Biochemist: The target is a LytTR family DNA-binding domain-containing protein from Lactiplantibacillus pentosus: MLYIDQFQTAHPTIIPLKTSEQLMMVKTADIIMADVQQGQLLVYTTAHLIQSKEPLSHLRQRLANLDFVQVSKHAFLNLNHLLSLSDSFSGNMTAVLTNQIKTEVSRKYVKTLMKSLGI

The starting binder is a nanobody: EVQLVESGGGLVQPGGSLRLSCAASGGTISNSIMGWFRQAPGKEREFVAAIDTSDGDTAYADSVKGRFTISADNSKNTAYLQMNSLKPEDTAVYYCAKEDPSLNLDWGQGTLVTVSS

Folding the sequences together gives this model.
């Protein structure tokens, strides 16, 4: 993937996130996943959990040219933080990410995730 | 406690250039993220550019890519924003920000940039 590393200069490496109290600057490489829980967008980073004010779809669009993949109606994950995938009984998968974070990959999104991984 | 002072704002014609400076005191800009934000009248403050002073990584809002360049000089404890090919829509108060290790931003007082004939 040497060729891809040269293209990284065209992608955002730092993005602002707005919370209810303040603006934060977050390195995109540090974002593990984002998930809507109880109507609130939670952005999991390597060091912090950030409660962002923007909709999931807006954040995903800002990250569209990076290695983020939607895994359910309510979540996307960073492929660079994906450690393992395992099958579940229902045709869903369980993704294990950095910091032992787990999220479900809904059946509808499994094919998209596998394509992004090249399998 | 870090204090940030912006300078270099002013009135400039479309197509012109300005260089903004953000001098820090009471703390170092080294090993931090420095940023520029702007706020036009009646609008929310928006991201313009950021630099990670530890490795030189930068990011820009789409509206300024190719026209603005952020830089930092750790020895002078100062961040800069070189603004070229200025447009009337770049008119705003420009704020410098420094991120602390808890991701909280320390803000400067702002410097006004007006792009008008």
């Amino acid at each position: 993937m040497l060729y891809i590393d040269q293209f990284q200069t065209a992608h955002p490496t730092i993005i602002p996130l707005k919370t209810s109290e303040q603006l934060m600057m977050v390195k995109t490489a540090d974002i593990i996943m984002a998930d809507v829980q109880q109507g609130q967008l939670l952005v999991y980073t390597t060091a912090h959990l950030i409660q962002s004010k923007e909709p999931l779809s807006h954040l995903r669009q800002r990250l569209a040219n990076l290695d983020f993949v939607q895994v359910s109606k309510h979540a996307f994950l960073n492929l660079n933080h994906l450690l393992s995938l395992s099958d579940s009984f229902s045709g869903n998968m369980t993704a294990v990410l950095t910091n032992q974070i787990k999220t479900e990959v809904s059946r509808k999104y499994v094919k998209t995730l596998m394509k992004s991984l090249g399998i | 406690e870090v204090q940030l002072v912006e300078s270099g704002g002013g009135l400039v014609q479309p197509g012109g250039s300005l260089r903004l400076s953000c001098a820090a005191s009471g703390g170092t800009i080294s090993n931090s993220i420095m940023g520029w934000f702007r706020q036009a009248p009646g609008k929310e403050r928006e991201f313009v550019a950021a630099i990670d002073t530890s490795d030189g990584d930068t990011a820009y809002a789409d509206s300024v890519k190719g026209r603005f360049t952020i830089s930092a000089d750790n020895s002078k404890n100062t961040a800069y924003l070189q603004m070229n090919s200025l447009k009337p829509e770049d008119t705003a108060v420009y704020y410098c920000a420094k991120e602390d290790p808890s991701l909280n931003l320390d803000w400067g007082q702002g410097t006004l940039v007006t792009v008008s004939s």

Numbering each chain sequentially, how does it sit?

Structural biologist: All structures and binding outcomes here are computed from modeled interfaces, not measured. The nanobody lies across the target's strands. In its CDR1, I33 touches target I14, M25 and K27. In CDR2, A50 and A59 meet I14, while D52, D55 and D57 form salt bridges with K27. CDR3 covers the target from Q22 to M25 and reaches H48 and I50. Framework residues F37 and W107 rest on target L23, F47 rests on P16, and E44 pairs with K18.

Biochemist: Binder N104 hydrogen-bonds to target Q22, and L105 lies against L23 and M25. What do N104V and L105P do?

Structural biologist: The variant underperforms badly in silico, with no reliable pose. Valine cannot make that side-chain hydrogen bond, and proline may distort the loop, but their effects cannot be separated.

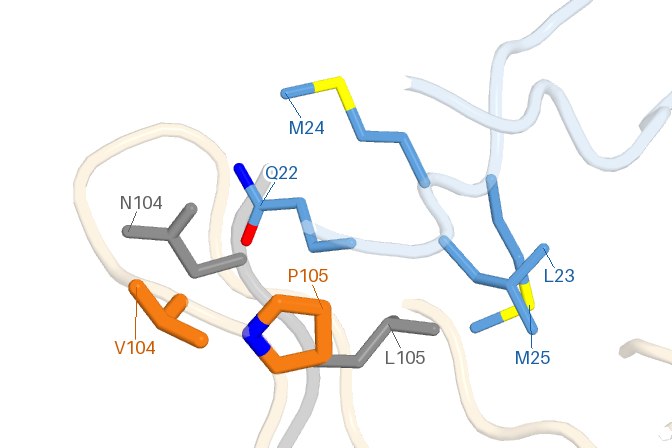
N104V and L105P overlaid on the earlier pose near target Q22, L23 and M25, with old side chains gray, new ones orange and target residues blue. Throughout, dashed lines are the polar contacts of just the one model drawn; only those that persist from model to model count as bonds in the text.

Biochemist: What about L103P? The leucine contacts target M24, H48 and I50.

Structural biologist: Predicted binding is much weaker, and the placement becomes uncertain. Proline restricts the backbone, perhaps in a way this particular CDR3 sequence cannot accommodate.

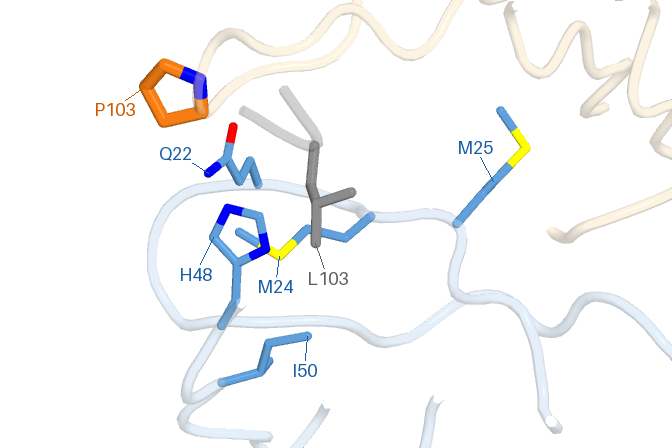
L103P overlaid on the earlier pose near target M24, H48 and I50.

Biochemist: Binder E99 rests against target M25 and hydrogen-bonds to its backbone. Suppose E99D comes with L103R, replacing that same leucine?

Structural biologist: Predicted binding is about unchanged, so neither is kept. D99 only grazes M25, and R103 only grazes M24. Aspartate is probably too short for the hydrogen bond; the contacts don't explain why these losses cost so little.

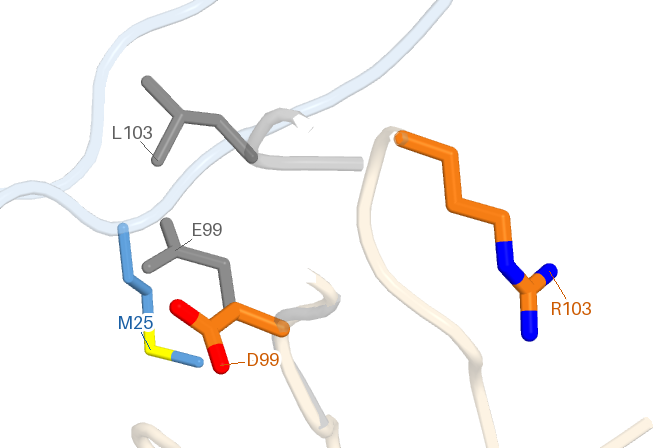
E99D and L103R near target M25, with the old binder overlaid on the new pose.

Biochemist: And L103W, putting a large ring against target M24, H48 and I50?

Structural biologist: It comes out roughly level in silico and is not adopted. Tryptophan keeps those neighbors and adds V26, T45 and A47, so covering more of this patch apparently brings little benefit.

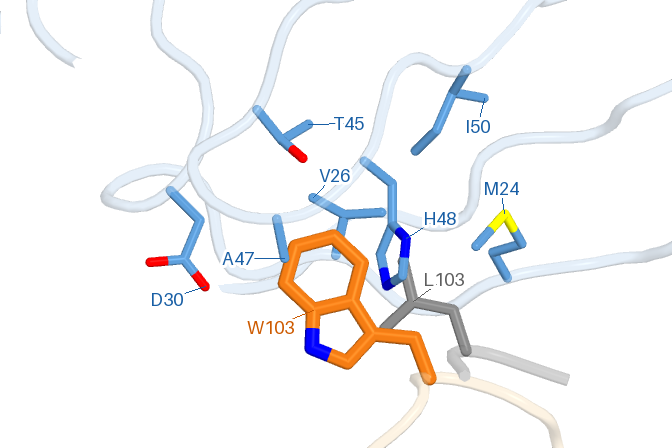
L103W among target M24, V26, T45, A47, H48 and I50.

Biochemist: How about A59D, beside target I14, with E99M, at the hydrogen bond to M25?

Structural biologist: The calculation disfavors the pair and finds no convincing pose. A charge against hydrophobic I14 could be costly, as could losing the polar group at 99.

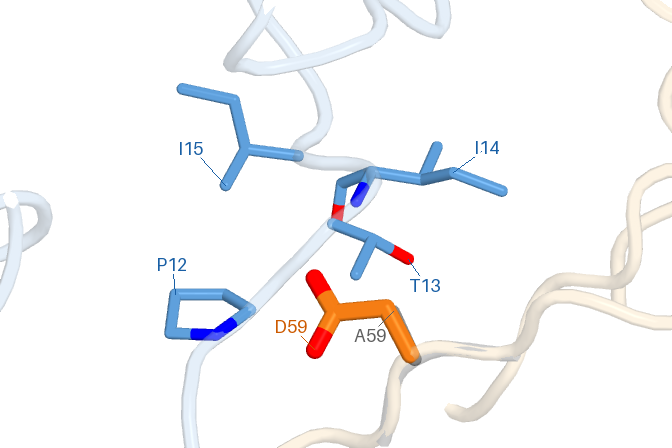
A59D overlaid on the earlier pose near target T13 and I14.

Biochemist: Take A50P, D57F and E99T, whose original residues meet target I14, K27 and M25, respectively.

Structural biologist: Predicted binding is far weaker, without a dependable pose. Proline could disturb the binder's strand, phenylalanine cannot form a salt bridge, and threonine may fall short of M25's backbone.

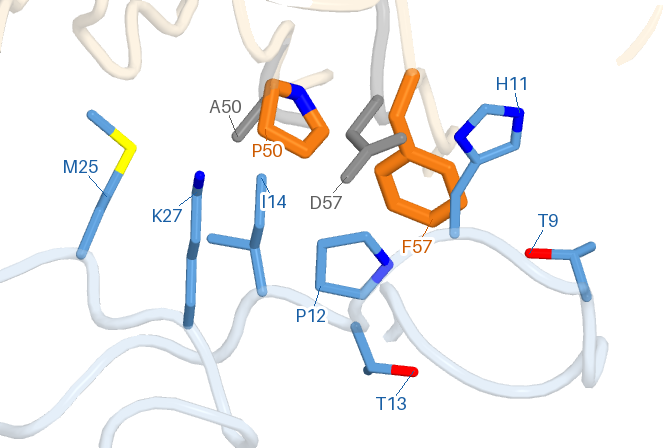
A50P and D57F near target I14, M25 and K27.

Biochemist: What happens with D55W, D57A and L103Y? Both aspartates pair with target K27, and the leucine sits by M24, H48 and I50.

Structural biologist: That variant is strongly disfavored by the calculation, and its position is unresolved. Since tryptophan is tolerated at 103, I suspect the lost negative charge more than the tyrosine.

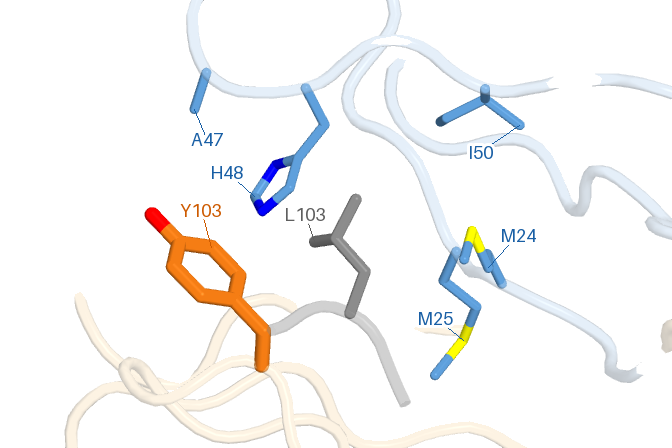
L103Y overlaid on the earlier pose near target M24, H48 and I50.

Biochemist: Consider I33L, D52T and T58I. Binder I33 touches target I14, M25 and K27, D52 pairs with K27, and T58 brushes T13.

Structural biologist: Together they underperform by a wide margin in silico, yielding no trustworthy pose. Losing a partner for K27 is one possible cause, and reshaping the packing at 33 is another.

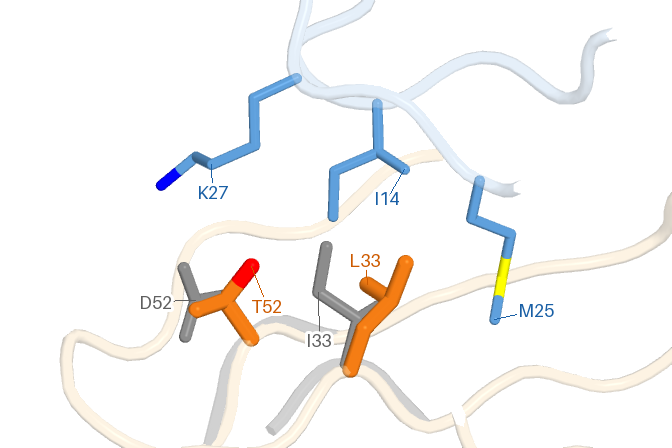
I33L and D52T overlaid on the earlier pose near target I14, M25 and K27.

Biochemist: What does A59L do alone, where alanine meets target I14?

Structural biologist: It makes predicted binding much weaker, and the model cannot settle on a pose. Leucine suits I14 chemically, which suggests the trouble is lack of room.

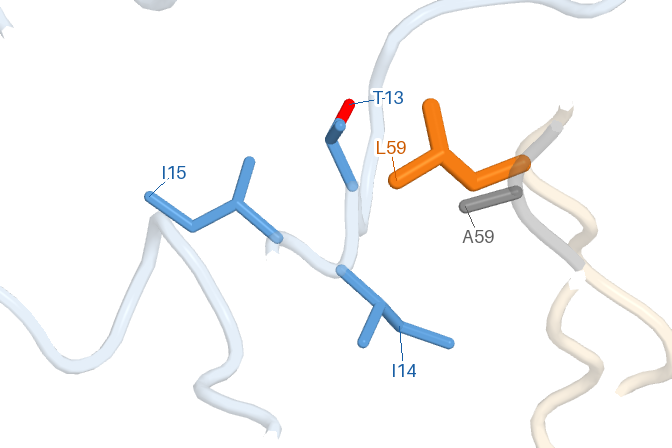
A59L beside target T13, I14 and I15.

Biochemist: And E99Q with P101S? The glutamate bonds to target M25's backbone, while the proline skims H48.

Structural biologist: This variant outperforms the starting design in silico and becomes the current lead. Q99 keeps the hydrogen bond and packing at M25, and S101 still just skims H48. Glutamine may offer the same reach without burying a charge, or serine may relax the loop; neither is tested alone.

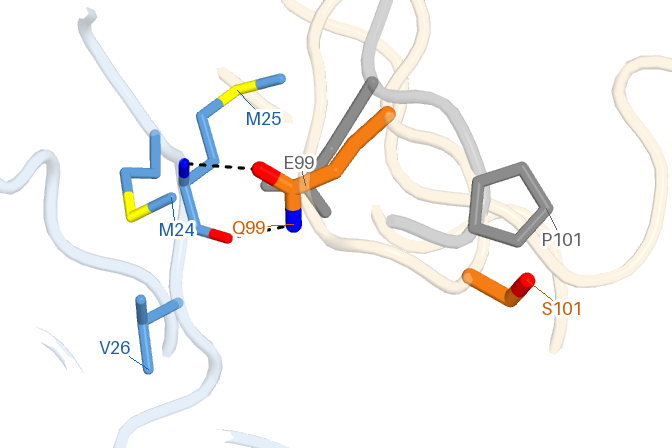
E99Q and P101S near target M24, M25 and V26.

Biochemist: On that background, what about A50T, against target I14, and S102E, at the fringe of H48?

Structural biologist: They fall far below the current lead in silico, with no credible pose. Threonine might crowd I14, although the added charge could also be responsible.

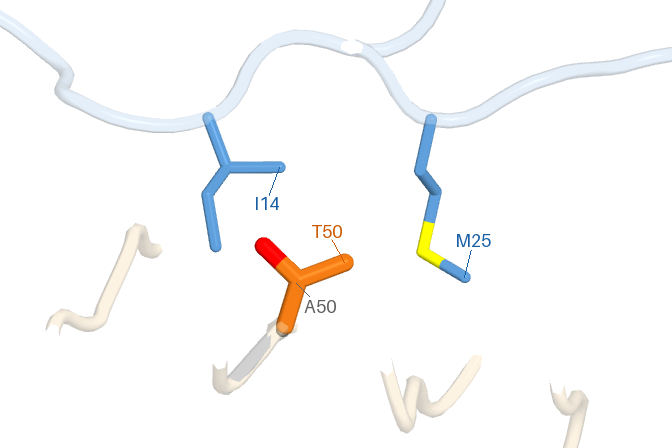
A50T overlaid on the earlier pose near target I14 and M25.

Biochemist: L103G removes the side chain touching target M24, H48 and I50. How does it fare?

Structural biologist: Predicted binding is stronger, making this the current lead. Glycine has only glancing contact with Q22, L23, M24 and H48, so packing doesn't explain the gain. Perhaps the loop settles more comfortably.

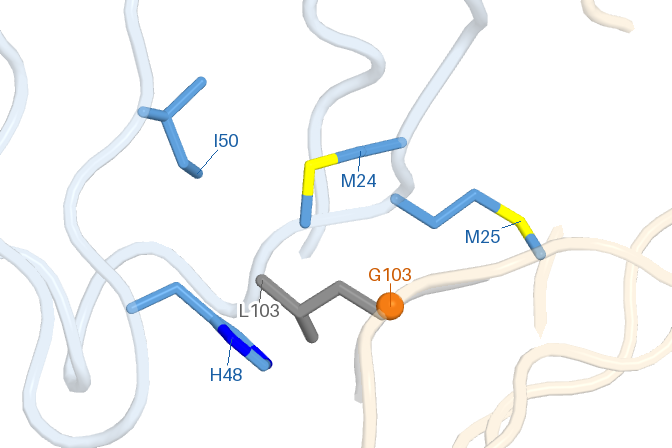
L103G near target M24, H48 and I50.

Biochemist: Now combine T53L, G103P and N104R. Binder T53 has no stable target contact, G103 has those glancing ones, and N104 hydrogen-bonds to Q22.

Structural biologist: The calculation favors the combination, and all three carry forward in the current lead. P103 nestles against M24 and H48, R104 only brushes Q22, and L53 still has no stable contact. Proline at 103 is strongly disfavored in the starting design, so the changed neighbors may be what lets it fit here. No single mutation can take the credit.

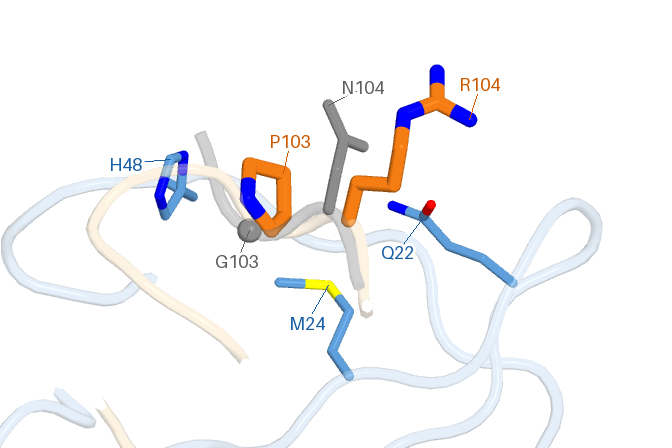
G103P and N104R near target Q22, M24 and H48.

Biochemist: What about A59I, again at the alanine facing target I14?

Structural biologist: It underperforms the current lead heavily in silico and has no reliable placement. Like leucine, isoleucine is probably too bulky.

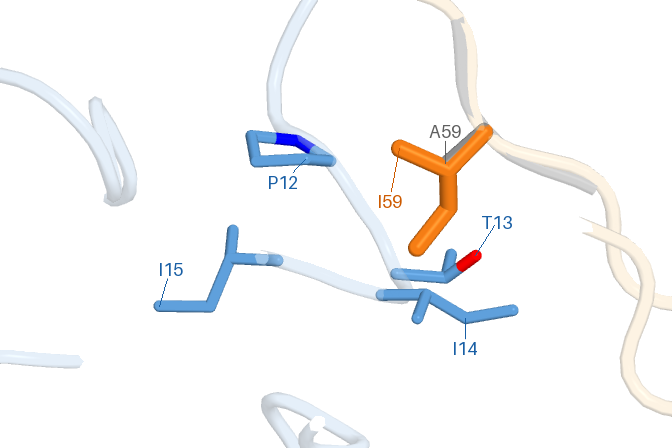
A59I overlaid on the earlier pose near target T13, I14 and I15.

Biochemist: And T58N, A59T and L105F? Binder T58 now has a backbone hydrogen bond with target T13, A59 meets I14, and L105 contacts L23 and M25.

Structural biologist: Predicted binding is far weaker, and the pose is uncertain. Threonine at 59 and phenylalanine at 105 both add bulk, so either might crowd the interface.

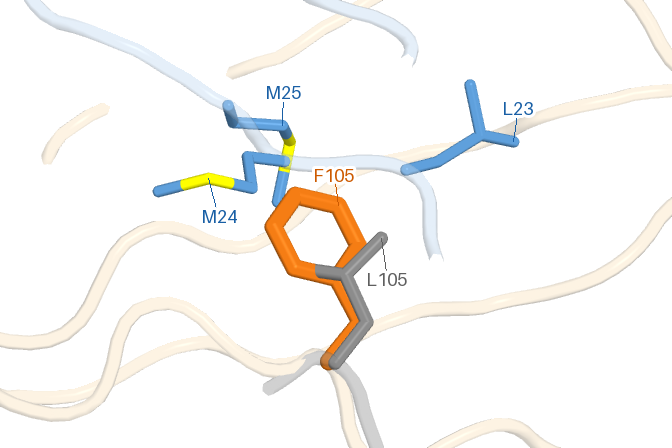
L105F overlaid on the earlier pose near target L23, M24 and M25.

Biochemist: Glutamine 99 lies against target M25 and bonds to its backbone. What does Q99V do?

Structural biologist: The calculation strongly disfavors it. The nanobody adopts a different pose, with V99 against P16 and M25. The lost hydrogen bond may help fix this design's orientation, although the earlier variant carrying D99 holds level without it.

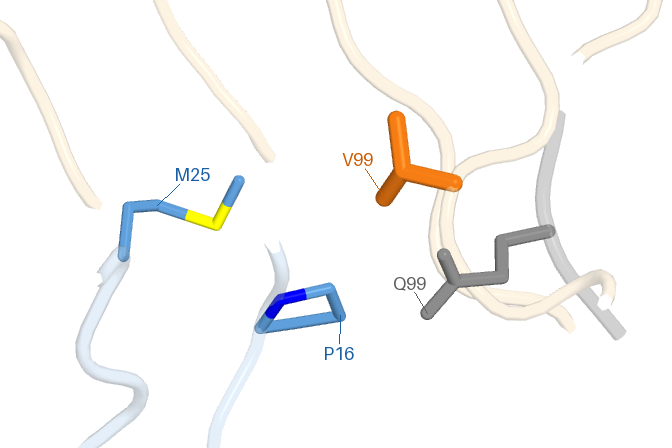
Q99V near target P16 and M25, with the old binder overlaid on the new pose.

Biochemist: What about G35L in CDR1, where glycine just grazes target M25?

Structural biologist: Predicted binding is much weaker, with no convincing pose. The absence of a side chain probably leaves space that M25 or neighboring binder residues need.

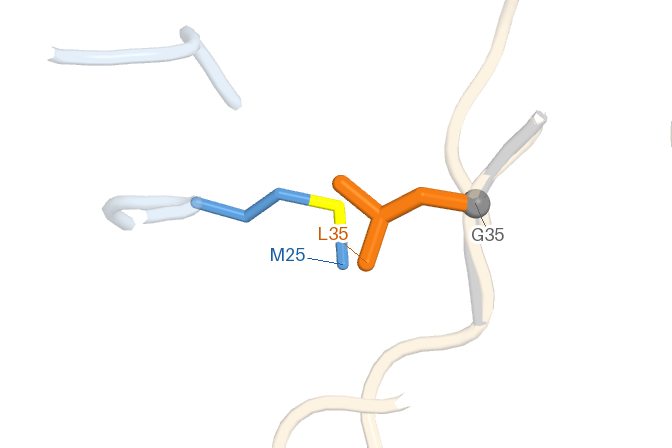
G35L overlaid on the earlier pose beside target M25.

Biochemist: Take D52S, D57N and A59Y. Both aspartates pair with target K27, D57 also touches T13, and A59 faces I14.

Structural biologist: This variant underperforms severely in silico and cannot be placed with confidence. It neutralizes partners of K27 and puts a large ring where space seems scarce; either could suffice.

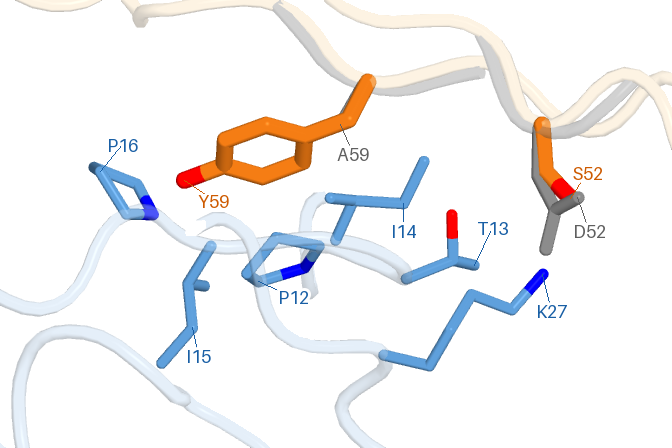
D52S and A59Y overlaid on the earlier pose near target T13, I14 and K27.

Biochemist: And L105M, where leucine rests on target L23 and M25?

Structural biologist: Predicted binding is essentially the same, so leucine stays. Methionine keeps those contacts and adds M24, suggesting that a flexible hydrophobic chain of similar size serves about as well.

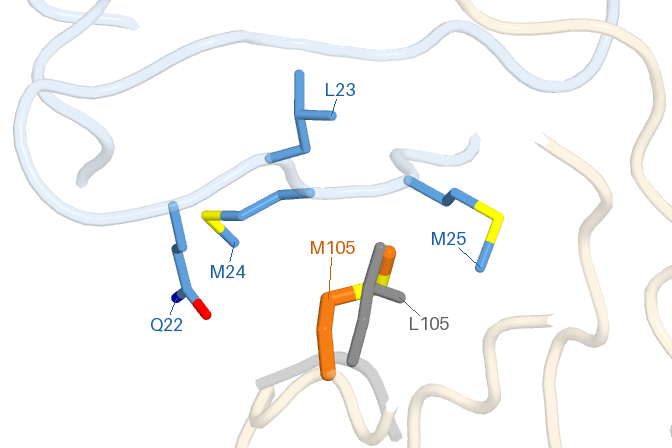
L105M beside target L23, M24 and M25.

Biochemist: Which design is best overall?

Structural biologist: The one carrying T53L, E99Q, P101S, L103P and N104R relative to the start. Its predicted binding is far stronger, and its modeled interface, where S101 now has a backbone hydrogen bond with target H48, is moderately confident.

Its sequence is: EVQLVESGGGLVQPGGSLRLSCAASGGTISNSIMGWFRQAPGKEREFVAAIDLSDGDTAYADSVKGRFTISADNSKNTAYLQMNSLKPEDTAVYYCAKQDSSPRLDWGQGTLVTVSS

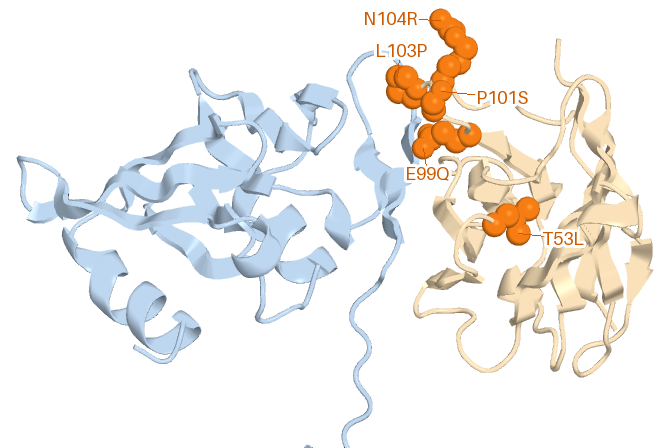
The whole final complex, with the target pale blue, the binder pale orange and side chains that differ from the start as orange spheres.

Biochemist: So what does this target want from a binder?

Structural biologist: The predictions favor hydrophobic cover for target L23, M25 and P16, supplied by binder I33, F37, F47, L105 and W107, with methionine also acceptable at 105. They favor small residues facing I14 and M25: alanine at 59, glycine at 35 and probably alanine at 50. Glutamine at 99 suits M25's backbone. Acidic residues at 52, 55 and 57 complement K27, as E44 does K18, though the aspartates are only ever changed alongside other mutations.

Position 103, by target M24 and H48, is more permissive: extra bulk brings no predicted gain, glycine is favored over leucine, and proline depends on context. The calculations argue against enlarging 35 or 59, putting valine at 99, or stripping negative charge from around K27.